The binder covered a largely hydrophobic surface on a flavin reductase (NADPH)-like protein from Comatulida. A helical stretch rich in aromatic and leucine side chains formed the middle of this surface, with proline-containing loops on either side. All structures and binding outcomes described here came from calculation, not experiment.

Target sequence: MTLKVVVLGATGKTGSQVVDEALIRGHHVVAIVRNPSKITQKHANLKVVSGNVMSAEFLAQQFQEQDVVISCIGTNTPTLFKVTLYTDTMRSILEAMRTAGVKRLATVTAWGTKYDPKDHGPFWMEWLLNTFLIGRILTNMSEMEDMIMACAQQNDDIKYTVVRPPGLKDAPMTDKLIIAEERNVLHQTPYFISRADVARFILDSLEGDQWHNKAVAIGTES

Starting binder, a three-helix miniprotein of 94 residues: SLAEAEARLAEIERQAPAVLARIRSPRDRRLFLNFYRRQFPTYARLIRRQAERERRREELGEEPSAEDDEADAAALQEIREDMADLLKEWRKSQ

Backbone model:
């Protein structure tokens, strides 16, 4: 089924893969970008729009008559400062979805975004990862997941899928099975996944209702 | 700010012995300690650079340079690669 897809973070490493995969599948894509000169894809079904993702009004204009919003906005740099990027942008996205009547959302967080006392890695390994790499990012990702879930409860029409990958790498799409489970982490898959395979899963997740209102840990088979 | 960076580093230094003390496996203790000793300095340089960049922006109106971005990316890549190596070594014993 052909979809009308809006992609935010479209010039990012993951976002560009999502744009490519959606176009290959014959979908129509609106790519929202900060710098349109960084978009290299040329396709009859691709519309490139530059604008302020913090403006819910701007986003609502772009969301008109669209089937799904996919957000690939993110950062991977450890920082001294509080991360607010995920919640700030998602607040605008959710408001714009309500205004435009778009009800399908897919977005990307990470393994370990939530803590589950029954399903977690060794405490000392998690401490190292959170302390030196991603703890402030994971905190804001967790807050964003809460925001999406609360919105779906209040605005009972929104159908979200939160995709939680492991470490991301720049590698070609594989033909490997993507293992996907409603949980915090996977334990028997590699700790890295290609960004192209994340894009493959995101686009697959738009077919049917299997992943509606779920947060899903993914990984490729070894 | 630089004060926030130093407070963060001090807090990490306070926490690390307590985390180490909870690790039962001598091999896991070694993995933890080796990673911490290698990457605490890398992390410290990263967040001190971030704090100095923020000071320069606030006091001098300077924007980040390509050199600062490249140094941050290099530090991040070093920590990520070391973490990947740690995970591989840990899995071998499981």

Binder helices 1 and 2 lay against the target's Phe123, Trp124, Trp127 and Phe132. Helix 2 also reached the target loop from Asn76 to Phe81, while helix 3 extended to the target's Tyr191. Each trial edited the reference, meaning the best design so far. Below, edited residues always belong to the binder, and the residues they touch belong to the target.

## Trial 1: positions 22, 28 and 87

The edits were arginine 22 to methionine, aspartate 28 to tyrosine and leucine 87 to isoleucine. Arg22 had touched Phe123, Asp28 had touched Trp124, and Leu87 had touched Met125 and Tyr191. Predicted binding was essentially unchanged, so the starting design remained the reference. Each replacement kept the same partners, and making these positions more hydrophobic overall brought no evident benefit.

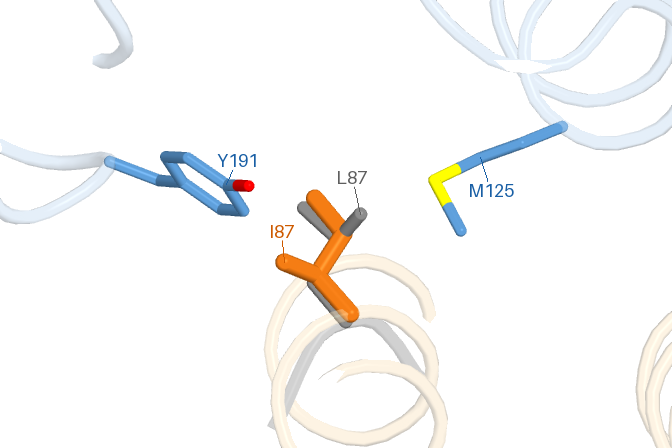
Leucine 87 to isoleucine beside Met125 and Tyr191, with the old side chain gray, the new one orange and target residues blue. Dashes in these pictures mark polar contacts in a single prediction; the text counts only contacts that most of the models share.

## Trial 2: position 16

Alanine 16 to serine altered a helix 1 residue that only grazed Trp127. The calculation had no real preference, and the edit was dropped. Serine did rest against the tryptophan ring, but such a small contact probably added little.

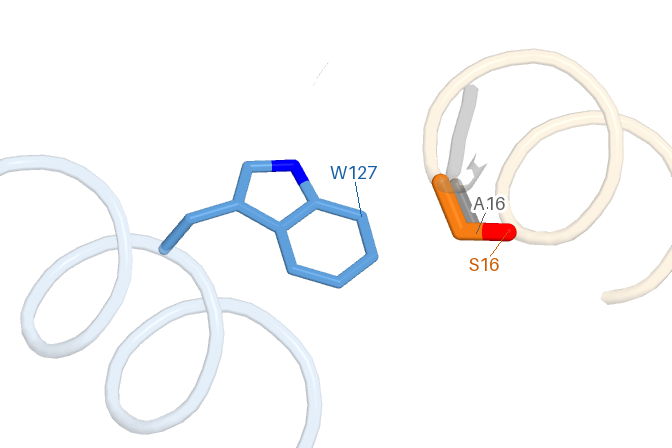
Alanine 16 to serine, near the target's Trp127.

## Trial 3: positions 22, 47 and 76

This trial combined arginine 22 to proline, isoleucine 47 to aspartate and leucine 76 to isoleucine. The original residues had contacted Phe123, Leu80, and Asn76 with Pro78, respectively. The variant was predicted to bind far worse and was discarded. The model could not place it reliably on the target. Proline may have disturbed helix 1, or aspartate may have put a charge against nonpolar Leu80, but neither was tested alone.

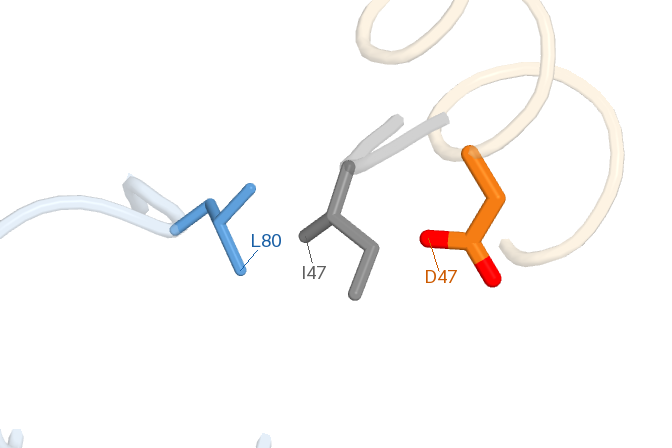
Isoleucine 47 to aspartate near the target's Leu80, with the variant overlaid on the earlier pose.

## Trial 4: positions 19, 47 and 50

Valine 19 to threonine came with isoleucine 47 to phenylalanine and glutamine 50 to glutamate. Val19 had sat among Phe123, Trp124 and Trp127, and Ile47 against Leu80. Gln50 had touched Thr79 and hydrogen-bonded to the backbone of Pro78 and Leu80. Predicted binding stayed about level, and the reference stood. Threonine, shaped much like valine, kept all three aromatic partners, and Phe47 kept Leu80. Glu50 touched only Phe81, with no obvious net cost from the lost hydrogen bonds.

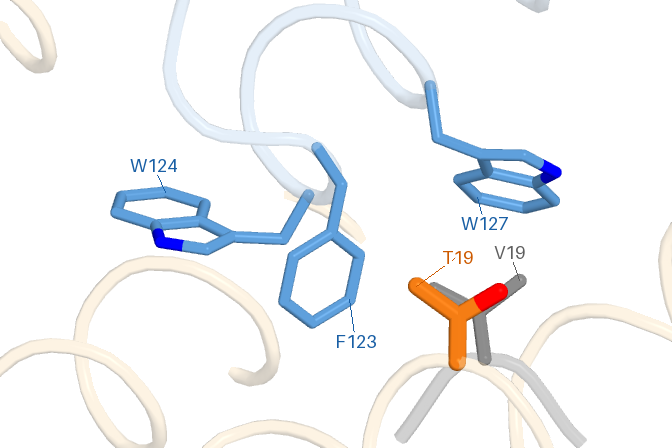
Valine 19 to threonine among the target's Phe123, Trp124 and Trp127.

## Trial 5: positions 35, 43 and 46

Helix 2 received phenylalanine 35 to leucine, tyrosine 43 to phenylalanine and leucine 46 to lysine. Phe35 had spanned Leu128 and Phe132, Tyr43 had met Phe132, and Leu46 had met Pro78. The set was predicted to impair binding and was not kept. Phe43 retained its partner and Lys46 added Thr77, but Leu35 no longer reached Phe132. Thinner cover over that ring was one possible cause.

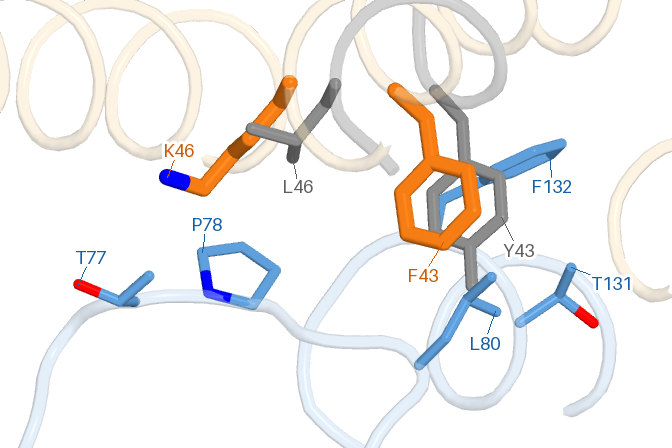
Tyrosine 43 to phenylalanine and leucine 46 to lysine, with the target's Thr77, Pro78 and Phe132.

## Trial 6: positions 35, 46 and 79

Phenylalanine 35 to tyrosine and leucine 46 to tryptophan revisited the contacts with Leu128, Phe132 and Pro78. They were joined by isoleucine 79 to valine, which had Leu133 as its neighbor. The calculation disfavored the variant, leaving the reference in place. Val79 kept Leu133 and Trp46 spread over Thr77, Pro78 and Thr79, but Tyr35 lost Phe132, and the binder's Gln50 lost its hydrogen bond to Pro78. As in trial 5, positions 35 and 46 changed together, so either could have been responsible.

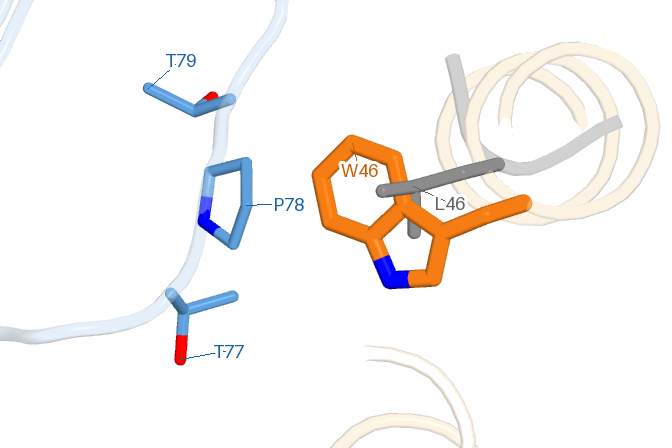
Leucine 46 to tryptophan against the target's Thr77, Pro78 and Thr79.

## Trial 7: positions 12, 19 and 84

The edits were isoleucine 12 to methionine, valine 19 to phenylalanine and alanine 84 to leucine. Ile12 had touched Trp127 and Thr131, Val19 its three aromatic partners, and Ala84 had touched Phe192. Predicted binding hardly moved, and nothing was carried forward. Met12 traded Trp127 for Phe132, Phe19 lost Trp124, and Leu84 found no stable partner. Larger side chains thus did not ensure closer packing.

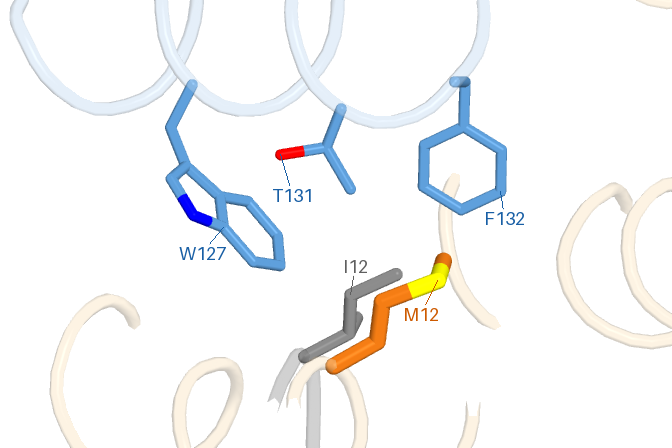
Isoleucine 12 to methionine near the target's Trp127, Thr131 and Phe132.

## Trial 8: position 80

Arginine 80 to methionine removed a charge from a helix 3 residue lying against Leu133. By the model, the variant was about as likely to bind, so arginine stayed. Methionine kept Leu133 and added Phe192. Arginine's long carbon stem may already have supplied enough nonpolar surface.

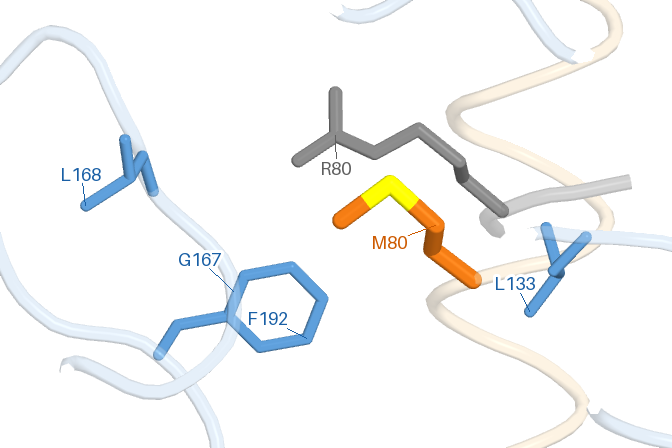
Arginine 80 to methionine, with the target's Leu133 and Phe192.

## Trial 9: position 39

Glutamine 39 to leucine changed a helix 2 residue that only brushed Phe132. The edit was predicted to improve binding, and this variant became the reference. Leucine packed against both Leu128 and Phe132, while the binder's Tyr36 gained Leu128 and its Phe35 lost that contact. Replacing a polar amide with a hydrocarbon side chain probably helped bury this greasy part of the target.

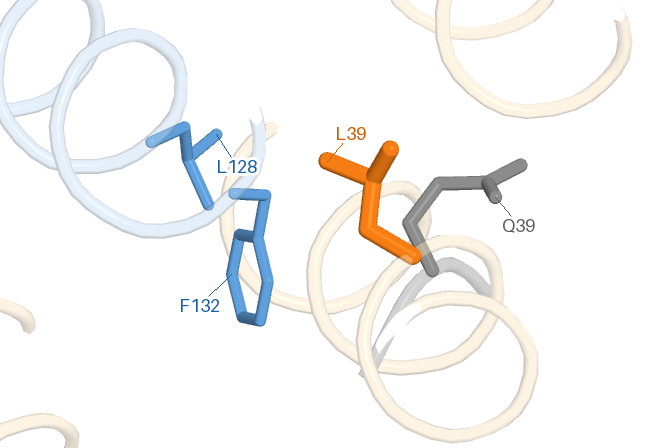
Glutamine 39 to leucine beside the target's Leu128 and Phe132.

## Trial 10: position 8

Arginine 8 to histidine replaced a residue that touched Leu80, hydrogen-bonded to the Thr131 backbone and lay near the likewise positive Arg136. Predicted binding was much the same, and the edit was set aside. Histidine kept only Leu80. Relief from charge repulsion may have offset the lost hydrogen bond, or both may have mattered little.

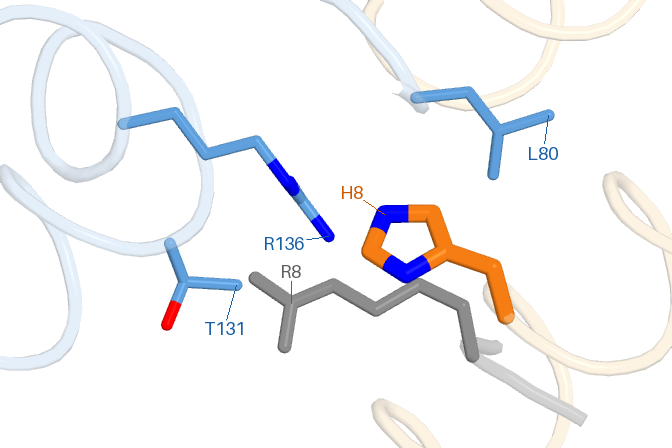
Arginine 8 to histidine near the target's Leu80, Thr131 and Arg136.

## Trial 11: positions 31, 50 and 83

Leucine 31 to glutamate was combined with glutamine 50 to histidine and methionine 83 to leucine. Leu31 had touched Trp124, Gln50 had hydrogen-bonded to Pro78, Thr79 and Leu80, and Met83 had touched Leu128 and Leu129. Predicted binding was reduced, and the reference was retained. His50 lost hold of the loop, Glu31 brought a charge against Trp124, and Leu83 exchanged Leu128 for Met125. Any of these could have contributed.

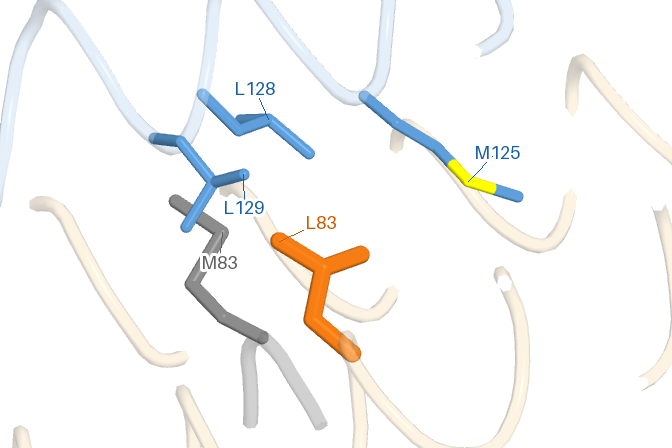
Methionine 83 to leucine near the target's Met125, Leu128 and Leu129, with the old binder overlaid on the new pose.

## Trial 12: positions 4, 25 and 84

The edits were glutamate 4 to alanine, serine 25 to aspartate and alanine 84 to glycine. Glu4 had rested on Leu80 and Ala84 on Phe192, while Ser25 had no lasting target contact. The calculation was indifferent, and the set was dropped. Ala4 and Gly84 only skimmed their partners and Asp25 stayed clear, suggesting that these positions contributed little.

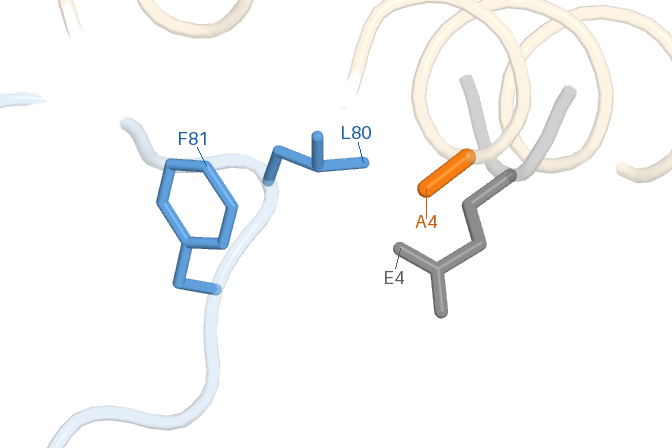
Glutamate 4 to alanine near the target's Leu80 and Phe81.

## Trial 13: positions 4, 50 and 88

Glutamate 4 to alanine, beside Leu80, returned with glutamine 50 to glutamate and lysine 88 to methionine. Gln50 had been bonded to the Pro78 to Leu80 segment, and Lys88 had lacked a regular partner. The variant was predicted to bind better and became the reference. Ala4 made only a glancing contact. Glu50 hydrogen-bonded to Thr79 and the Leu80 backbone and touched Phe81, while Met88 lay on Pro190 and Tyr191. That new nonpolar contact was a plausible contributor, since the other two edits had appeared in neutral sets, but none was isolated.

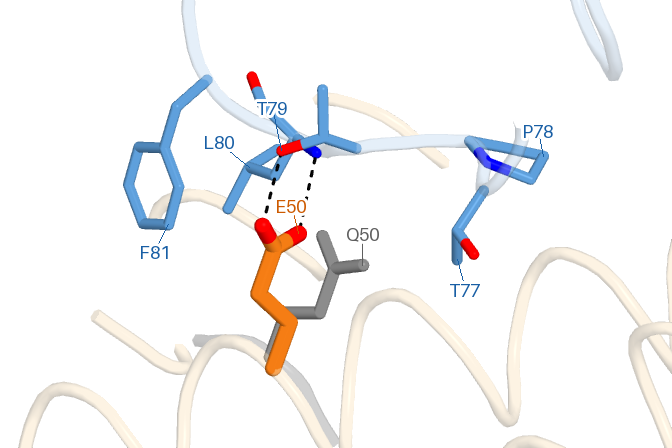
Glutamine 50 to glutamate at the target's Thr79, Leu80 and Phe81.

## Trial 14: position 87

Leucine 87 to isoleucine was tried alone, at the contact with Met125 and Tyr191. It was disfavored by the calculation, so leucine remained. Isoleucine kept Tyr191 but swapped Met125 for Phe192, and the binder's Leu39 and Leu76 lost Leu133. Branching closer to the backbone may have shifted helix 3. In trial 1 the same edit had kept Met125 within a neutral set, so its cost apparently depended on the surrounding residues.

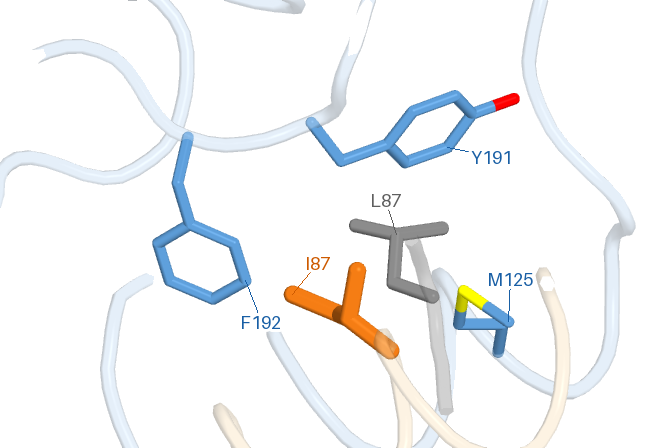
Leucine 87 to isoleucine near the target's Met125, Tyr191 and Phe192, with the old binder overlaid on the new pose.

## Trial 15: positions 31, 36 and 40

This trial made leucine 31 to histidine, tyrosine 36 to leucine and phenylalanine 40 to arginine. Leu31 had met Trp124, Tyr36 had met Trp127, Leu128 and Phe132, and Phe40 had met Phe132. Predicted binding was roughly unchanged, and the reference stayed. His31 kept Trp124, Leu36 lost only Trp127, and Arg40 all but left Phe132. The binder's Leu36 and Leu39 perhaps covered that ring well enough.

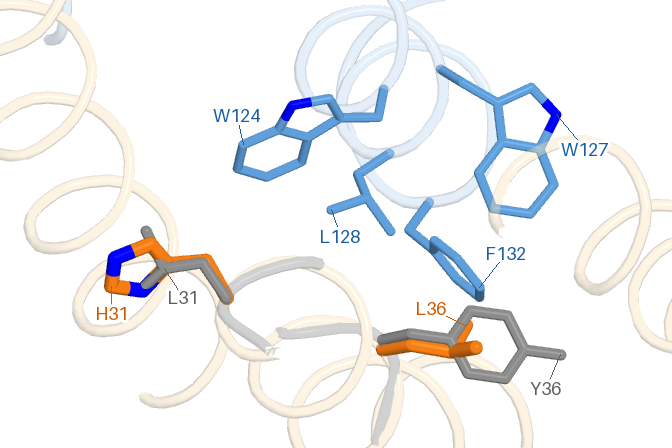
Tyrosine 36 to leucine and leucine 31 to histidine, with the target's Trp124, Trp127, Leu128 and Phe132.

## Trial 16: positions 19, 31 and 77

Valine 19 to leucine accompanied leucine 31 to isoleucine and glutamine 77 to phenylalanine. Val19 had touched Phe123, Trp124 and Trp127, Leu31 had touched Trp124, and Gln77 had hydrogen-bonded to the Leu168 backbone. Predicted binding was greatly reduced, and the edits were discarded. Ile31 kept its partner and Leu19 lost Trp124, though Phe19 had done so in the neutral trial 7. Phe77 could not replace the hydrogen bond and made no consistent contact. That loss may have mattered, but the contacts did not clearly explain so large a drop.

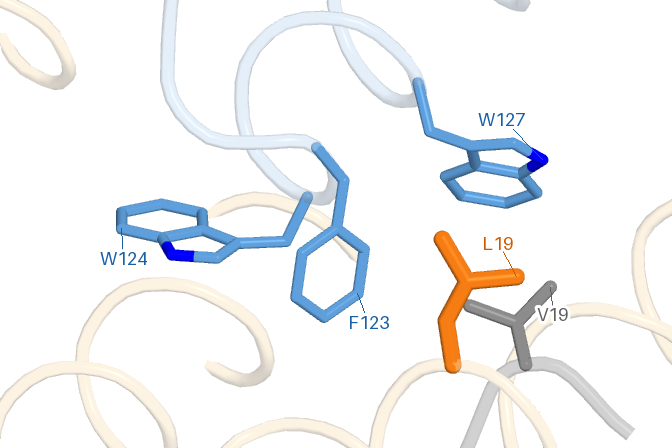
Valine 19 to leucine among the target's Phe123, Trp124 and Trp127.

## Trial 17: positions 12, 73 and 84

The edits were isoleucine 12 to proline, alanine 73 to leucine and alanine 84 to glycine. Ile12 had touched Trp127, Thr131 and Phe132, Ala73 had no settled contact, and Ala84 had touched Phe192. By the model, this variant was more likely to bind, and it became the reference. Pro12 kept Thr131 and Phe132, Leu73 reached Thr77, and Gly84 grazed Tyr191 and Phe192. The binder's Leu46, Ile47 and Glu50 also gained contacts along Pro78 to Leu80. A closer fit to that loop may explain the gain, although proline and glycine usually destabilize helices and no single edit could be credited.

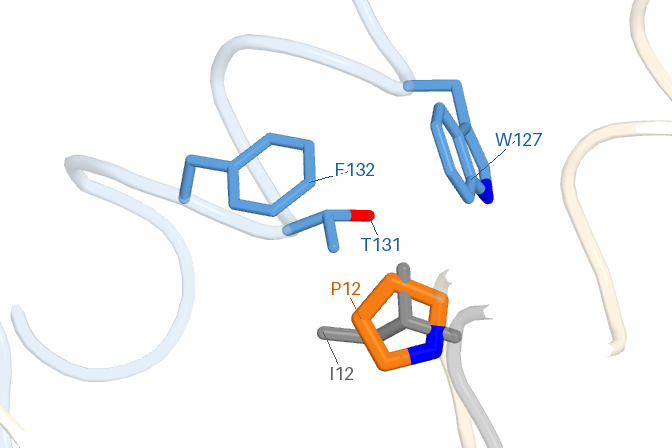
Isoleucine 12 to proline near the target's Trp127, Thr131 and Phe132.

## Trial 18: position 50

Glutamate 50 to histidine replaced a residue that lay along Thr79, Leu80 and Phe81 and hydrogen-bonded to the first two. It was predicted to bind much worse, and glutamate was kept. Histidine touched only Phe81, and the binder's Tyr43, Ile47 and Glu54 each lost a contact with the loop. The shorter, stiffer ring probably fitted poorly here, consistent with trial 11. Missing hydrogen bonds may not have been the whole reason, since trial 4 had tolerated their loss.

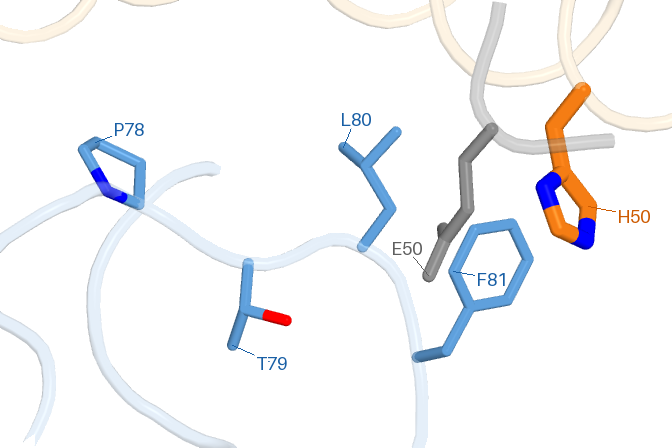
Glutamate 50 to histidine at the target's Thr79, Leu80 and Phe81.

## The resulting design

The best design came from trial 17 and was predicted to bind far better than the start, with a confidently modelled interface. It carried Leu39 from trial 9, Ala4, Glu50 and Met88 from trial 13, and Pro12, Leu73 and Gly84 from trial 17.

Final sequence: SLAAAEARLAEPERQAPAVLARIRSPRDRRLFLNFYRRLFPTYARLIRREAERERRREELGEEPSAEDDEADLAALQEIREDMGDLLMEWRKSQ

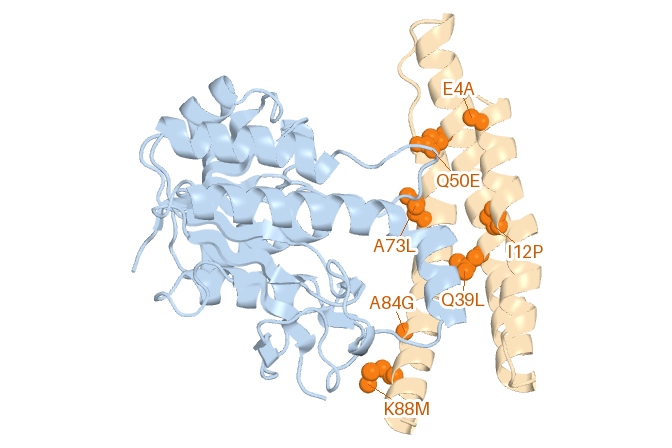
The final complex, with the target pale blue, the binder pale orange and side chains that differ from the start as orange spheres.

## What the target wanted

The predictions favored nonpolar cover over the target's central helical stretch. Binder Val19, Phe32, Phe35, Tyr36 and Met83 supplied much of it, and leucine at position 39, against Leu128 and Phe132, was the one gain traced to a single edit. At the target's Thr79 to Phe81 loop, they favored a flexible hydrogen-bonding side chain at binder position 50, either glutamate or glutamine. Near the target's Tyr191, they favored binder Leu87 and, less certainly, Met88, with Arg91 bonding to the nearby target backbone.

The clearest things to avoid were histidine at binder position 50 and, in the later design, isoleucine at 87. Grouped edits gave weaker warnings against replacing the binder's Phe35, Leu46 or Gln77, or introducing Pro22 or Asp47. Extra hydrophobic bulk alone did not reliably improve predicted binding, and seemed most useful where it met nonpolar target surface that had been poorly covered.